User: A tyrosine sits on one of the strands forming the binding site of this target, a PepSY domain-containing protein from Bacillales.

Target sequence: MSPNLTLNVVLDIAQQYKNKYELSGDISGDLEGAIRFYSKFDKVNGAVWLVVVNIESNDFFAENEYTIVISDREASVKYIIDPNGHVHSPESKRK

Starting minibinder: SEAADDALADEVAAEVQRAFEALRRGEPNPLTTPEMARELARAEREGLGELLAAIWRIWLRLLNRVAARRKGVTPKVRQKARRRLLERLDALQ

Predicted complex (target, then binder):
């Protein structure tokens, strides 16, 4: 299926989320490697965008990345996946 | 160099893939755990979306374990390897 959101909009959603919750890291400049579209992912209704955020740019101890999971249908972040594969919701803080 | 980083990233991604294939087949591999096997089996019964999400979470854990035991896996190499894995995940849908 065709996506509802464009890459630029997906990037804006991810960046606004990072800013709102003061999350560290940078989205890779190689957008094709950092942003992927899936027609189904987890139990999210509709299609999903994955946005990989690079933590390693800020700290050797934070040499991992996390994944922002965005609903194409709702145009919003549903949750993030931390570097160890744990899911965190966007309600008030990441865990 | 960039070429050396790319080569090592290929090796790291390949090691993750070998561990994952061993997991799928129920074969021993030093990087996998019984918990990963149970998670994968459950997701396979639930649907493509849950399977893709479980695979991505498992690959991230395997990548961490490969990076922890292998010398020379800098943050840059790790990023390159993760990129390769994400491309492979995309190909599974």

How do the two meet?

Advisor: The binder's fourth helix lies against that tyrosine, Tyr38, and the target's nearby Arg36, while its third helix covers target Phe41, Asp42 and Ile81. All structures and binding changes here come from computational prediction, not laboratory measurement. Each trial builds on the best design so far and is compared with it.

User: True or false: Glu46Arg would boost the binder's predicted affinity.

Advisor: False; predicted affinity stays level, and Glu46 remains. This second-helix glutamate only grazes target Lys43, and arginine puts a like charge beside it. Binder Glu50 and Glu87 lose salt bridges, at no evident cost.

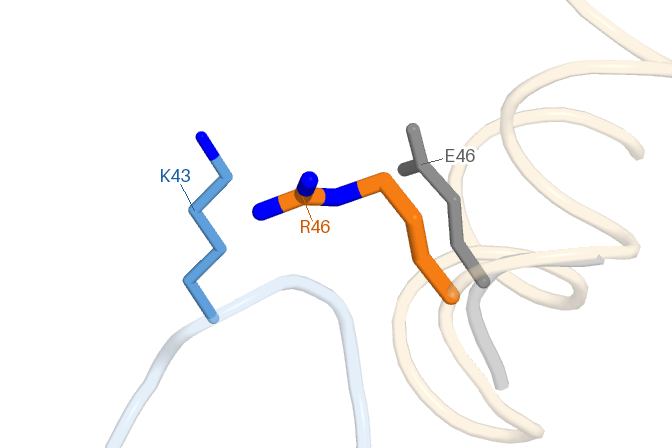
Glu46Arg, with the old side chain in gray, the new one in orange and target Lys43 in blue. Only one of the repeated predictions is pictured each time, with dashes for its possible hydrogen bonds; the text goes by what most predictions agree on, which may be fewer bonds.

User: Can Trp56Phe/Glu87Trp be regarded as beneficial for engaging the target?

Advisor: Yes, it is predicted to be beneficial, and both replacements carry forward. On the third helix, Trp56 hydrogen-bonds to target Thr67, whereas phenylalanine nestles among target Phe41, Leu50, Thr67 and Ile81. On the fourth, Trp87 trades a salt bridge with target Arg36 for a glancing touch. A better fit in the largely nonpolar pocket may outweigh that loss, but this trial cannot separate the two.

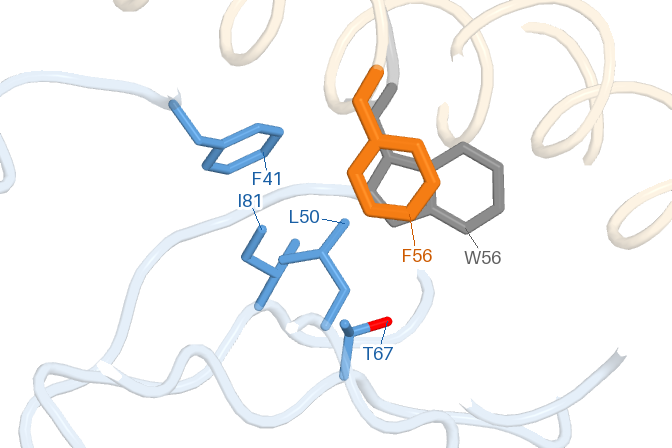
Trp56Phe with target Phe41, Leu50, Thr67 and Ile81.

User: Is Gly49Tyr predicted to strengthen or weaken binding?

Advisor: It is predicted to weaken it greatly, so Gly49 stays. This third-helix glycine makes a backbone hydrogen bond with target Asp42. Tyrosine keeps it and leans on target Lys40 and Phe41, but binder Phe56 and Leu89 lose contacts, suggesting that the bulk disturbs the binder's seating.

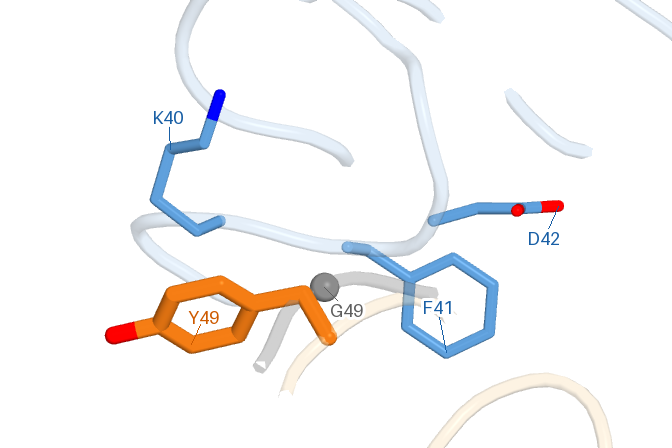
Gly49Tyr with target Lys40, Phe41 and Asp42.

User: True or false: Leu60Thr would raise predicted affinity.

Advisor: False; computed affinity holds steady, and Leu60 is kept. Contact from this third-helix position shifts from target Gly85 to Pro83, apparently an even trade.

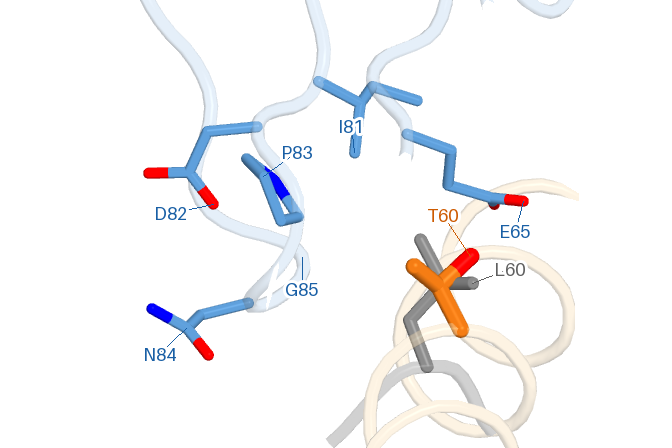
Leu60Thr near target Pro83, Asn84 and Gly85.

User: Can Leu89Val be considered beneficial?

Advisor: No, it is predicted to be severely detrimental and is dropped. Both side chains touch target Tyr38 from the fourth helix, but with valine, binder Asp90 no longer rests against that tyrosine. Leucine's longer reach may be needed to seat this end of the helix.

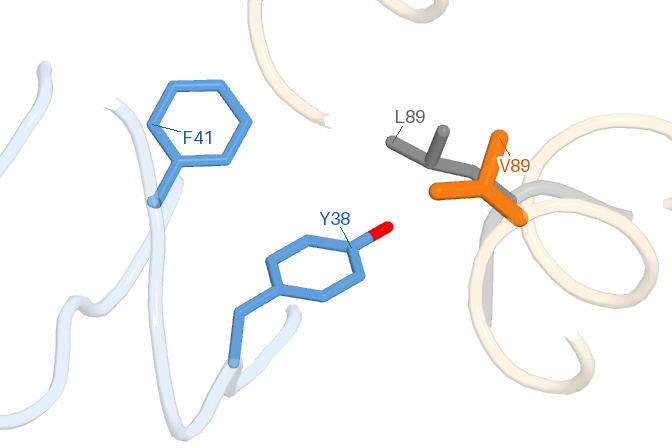
Leu89Val with target Tyr38 and Phe41.

User: Is Gly49Glu expected to strengthen or weaken binding?

Advisor: It is expected to weaken it, so glycine stays. The backbone bond to target Asp42 survives and another forms to Lys43, while binder Glu50 loses its contact with Asp42. As with tyrosine, there may be too little room for a side chain.

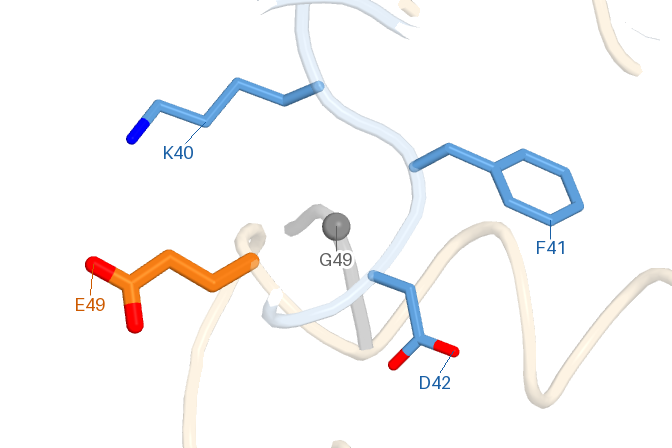
Gly49Glu with target Lys40, Phe41 and Asp42.

User: True or false: Trp87Asp would boost modelled affinity.

Advisor: True, modelled affinity goes up, making this the best design so far. Where tryptophan hardly reaches target Arg36, aspartate forms a salt bridge, and binder Arg83 gains another with target Glu32. Restoring a negative charge beside the arginine probably explains the gain.

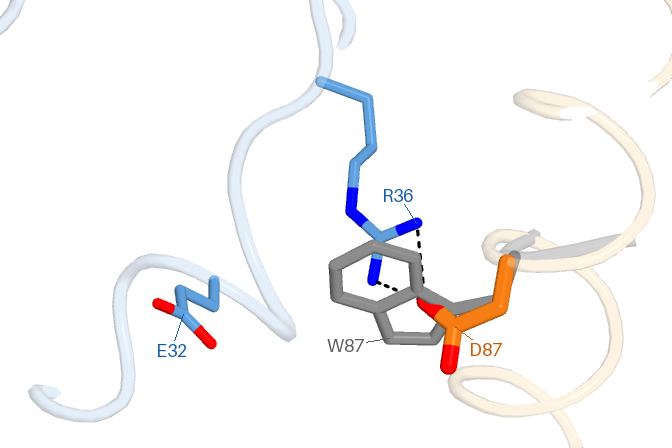
Trp87Asp with target Glu32 and Arg36.

User: Can Gln93Ile be regarded as helpful?

Advisor: No, it is predicted to be detrimental, and Gln93 stays. At the binder's tail, glutamine touches target Tyr38 and hydrogen-bonds to the backbone of target Phe37 and Ser39. Isoleucine keeps only the tyrosine contact, so its lack of a polar group is the likely cost.

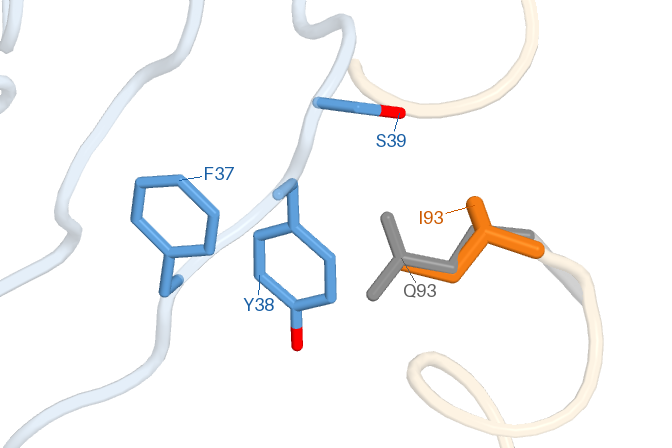
Gln93Ile with target Phe37, Tyr38 and Ser39.

User: Is Val73Leu/Arg83Phe predicted to strengthen or weaken binding?

Advisor: Neither; predicted binding stays about the same, and the pair is set aside. Binder loop position 73 makes no lasting contact either way. On the fourth helix, Phe83 gives up salt bridges with target Asp30 and Glu32 for nonpolar contact with Val52, which may compensate.

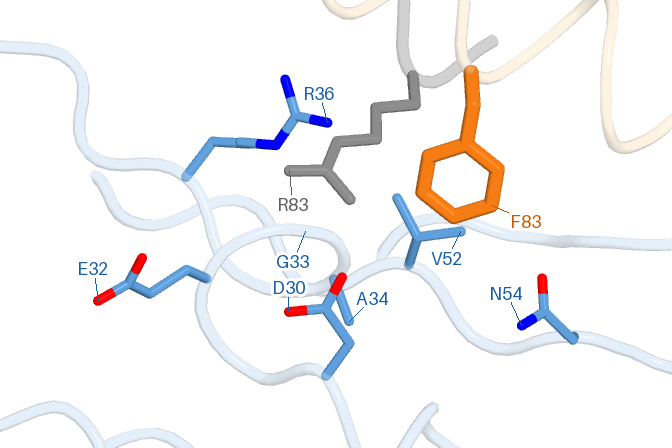
Arg83Phe near target Asp30, Glu32, Arg36 and Val52.

User: True or false: Gly49Pro would increase predicted affinity.

Advisor: False; predicted affinity goes down, and glycine is retained. Proline preserves the backbone bond to target Asp42 and presses against Lys40, Phe41 and Asp42. Added contact again fails to help, consistent with glycine letting the two backbones approach comfortably.

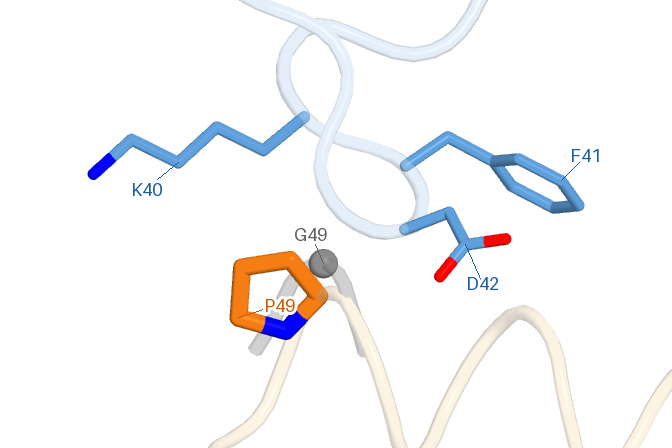
Gly49Pro with target Lys40, Phe41 and Asp42.

User: Can Arg61Pro be regarded as beneficial?

Advisor: Yes, it is predicted to be beneficial and joins the best design so far. Both residues touch target Asn84 from the third helix. Nearby, binder Arg57 gains a hydrogen bond to the target's Gly85 backbone and contact with its Val87, while binder Asn64 loses a bond to target Asn84. Proline usually disrupts helices, but here it may adjust the local shape favorably.

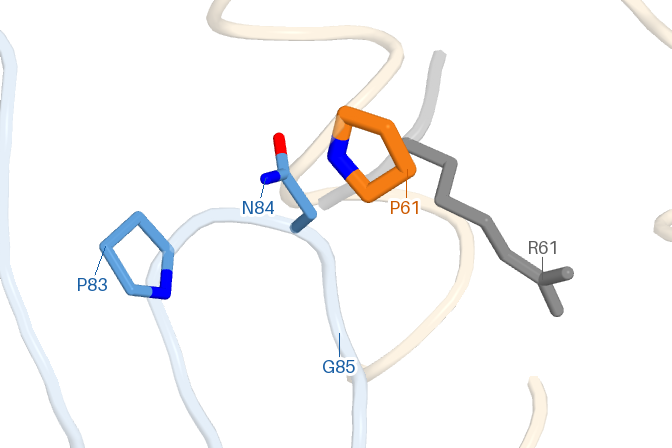
Arg61Pro with target Pro83, Asn84 and Gly85.

User: Is Phe56Tyr expected to strengthen or weaken binding?

Advisor: Neither; expected binding is about unchanged, so Phe56 stays. Tyrosine fills the same pocket and adds a hydrogen bond to target Thr67, which perhaps only repays the cost of burying its hydroxyl.

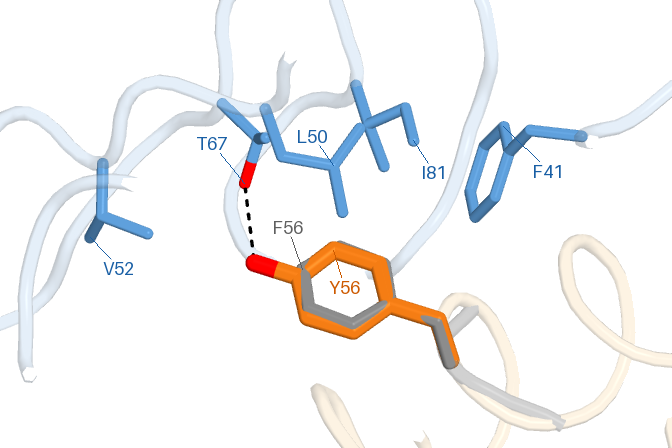
Phe56Tyr with target Phe41, Leu50, Thr67 and Ile81.

User: True or false: Asp90Ile would boost computed affinity.

Advisor: False; computed affinity falls sharply, and Asp90 is kept. This fourth-helix aspartate forms a salt bridge with target Arg36 and a hydrogen bond with Tyr38. Isoleucine still touches the tyrosine, but its side chain can make neither polar link, which probably accounts for the drop.

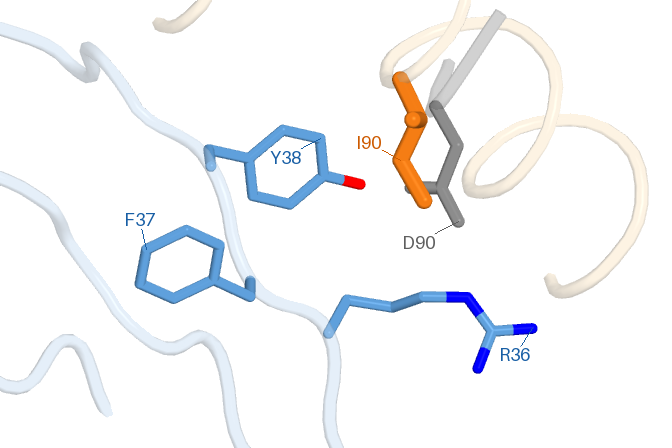
Asp90Ile with target Arg36, Phe37 and Tyr38.

User: Can Arg57Lys/Gln79Arg be considered beneficial?

Advisor: No, it is predicted to be inconsequential and is not adopted. Lys57 still touches target Ile81 and Gly85, exchanging arginine's hydrogen bond and contact with target Val87 for a salt bridge to Asp42. On the fourth helix, Arg79 only brushes target Asn54, which glutamine lies against. These changes may offset one another.

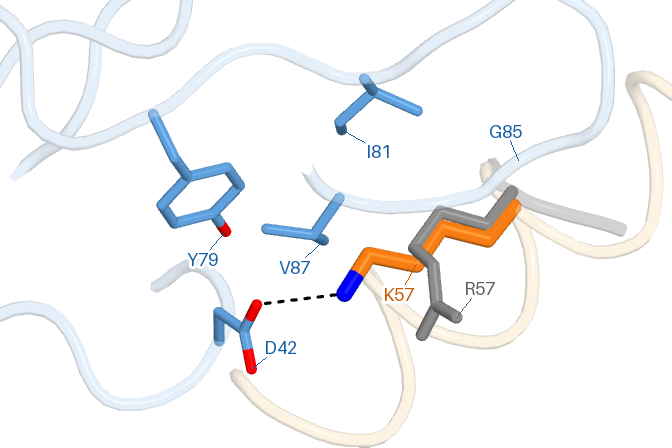
Arg57Lys with target Asp42, Ile81, Gly85 and Val87.

User: Is Leu86Val predicted to strengthen or weaken binding?

Advisor: Neither; predicted binding is similar, and Leu86 remains. From the fourth helix, valine still rests against target Arg36, though leucine's backbone hydrogen bond to it disappears. The smaller nonpolar side chain seems sufficient here.

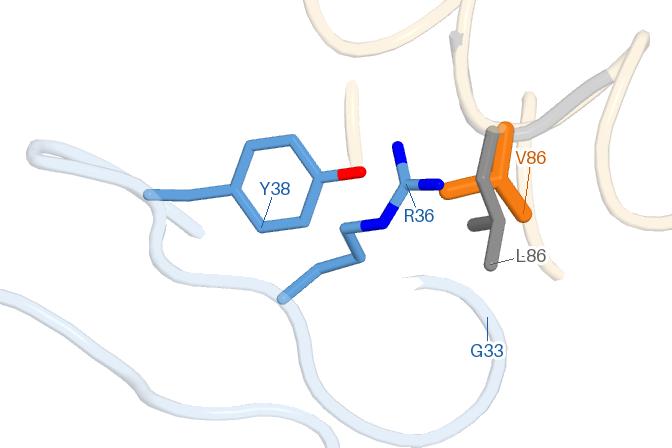
Leu86Val with target Gly33, Arg36 and Tyr38.

User: True or false: Glu50Gly/Leu86Gln would raise predicted affinity.

Advisor: False; predicted affinity declines, and neither is kept. On the third helix, Glu50 touches target Asp42 and forms a salt bridge with Lys43, whereas glycine scarcely reaches Asp42. Gln86 stays against target Arg36 and hydrogen-bonds to Tyr38. Lost contact, a more flexible helix or the added polarity could each be responsible.

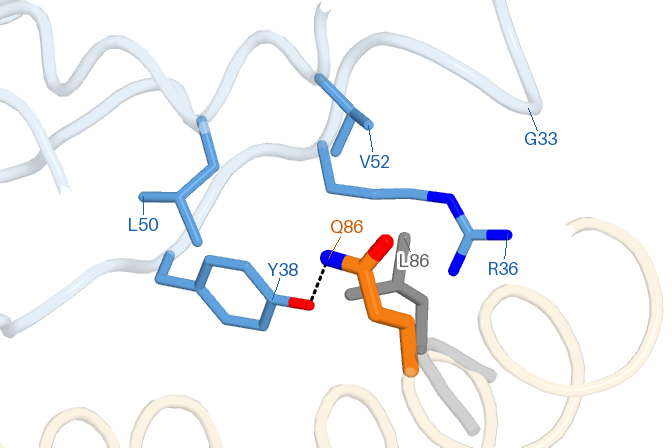
Leu86Gln near target Arg36, Tyr38, Leu50 and Val52.

User: Can Glu50Ala/Ala67Pro be regarded as beneficial?

Advisor: No, it is predicted to be detrimental and is discarded. Ala50 also loses target Lys43 and only skims Asp42. Binder position 67 has no stable target contact either way, though proline could distort the third helix. Removing Glu50 is common to both pairs, which suggests it matters without isolating it.

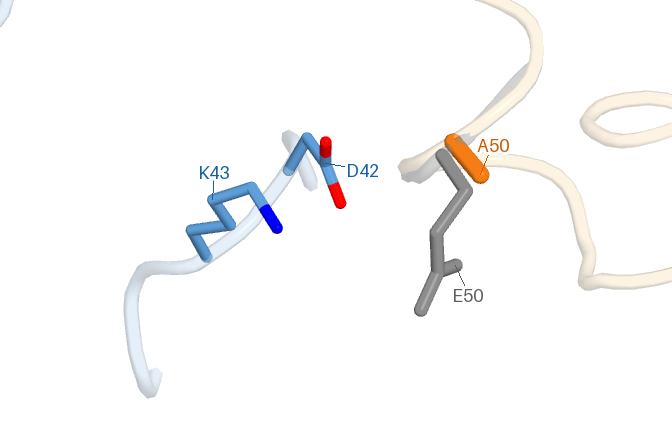
Glu50Ala with target Asp42 and Lys43.

User: Is Ala53Arg/Arg82Glu predicted to strengthen or weaken binding?

Advisor: It is predicted to weaken it drastically, so both are dropped. The variant cannot be placed reliably on the target, leaving its contacts unknown. Beforehand, third-helix Ala53 sits against target Phe41 and Asp42, and fourth-helix Arg82 touches target Val52 and pairs with Glu65. Crowding at the first position, charge repulsion at the second, or both could be the cause.

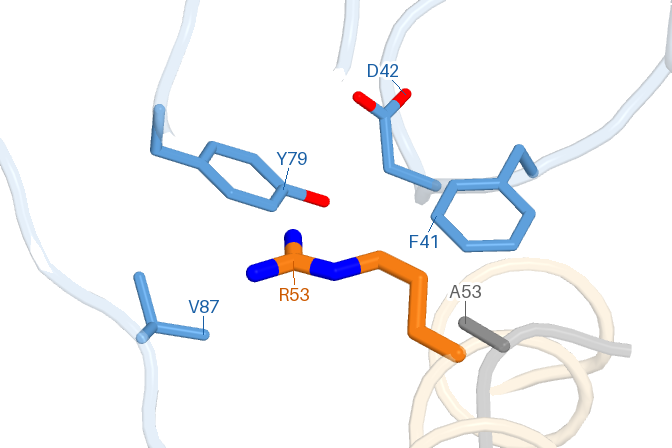
Ala53Arg with target Phe41, Asp42, Tyr79 and Val87.

User: True or false: Gln79Met would boost modelled affinity.

Advisor: False; modelled affinity stays level, and Gln79 remains. Methionine lies against target Asn54 much as glutamine does, so the amide appears dispensable.

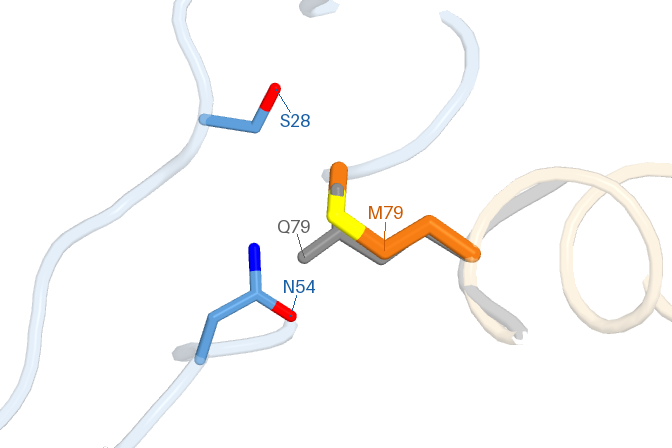
Gln79Met with target Ser28 and Asn54.

User: Which design ranks best overall?

Advisor: The one carrying Trp56Phe/Arg61Pro/Glu87Asp. It is predicted to bind far better than the start, with a confidently modelled interface.

Its sequence: SEAADDALADEVAAEVQRAFEALRRGEPNPLTTPEMARELARAEREGLGELLAAIFRIWLPLLNRVAARRKGVTPKVRQKARRRLLDRLDALQ

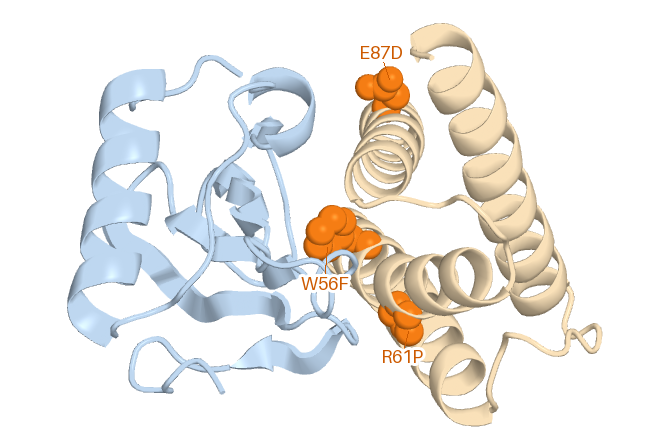
The final complex, with the target in pale blue, the binder in pale orange and the side chains that differ from the start as orange spheres.

User: What does this target want from a binder?

Advisor: The predictions favor two helices with distinct jobs. On the binder's third helix, they favor glycine at 49 beside the backbone of target Asp42, and phenylalanine or tyrosine at 56 in the pocket of target Phe41, Leu50, Thr67 and Ile81. Proline is preferred to arginine at 61.

On the fourth helix and tail, they favor aspartates at 87 and 90 facing target Arg36, leucine at 89 against target Tyr38, and glutamine at 93 to hydrogen-bond with the target's backbone. The binder's acidic Glu50, small Ala53 and basic Arg82 also look worth keeping, though that evidence comes only from paired replacements. Binder positions 46, 60 and 79 tolerate the alternatives tried, and 86 accepts valine.

The predictions disfavor adding a side chain at 49, shortening Leu89 to valine, and exchanging the polar groups at 87, 90 or 93 for hydrophobic ones.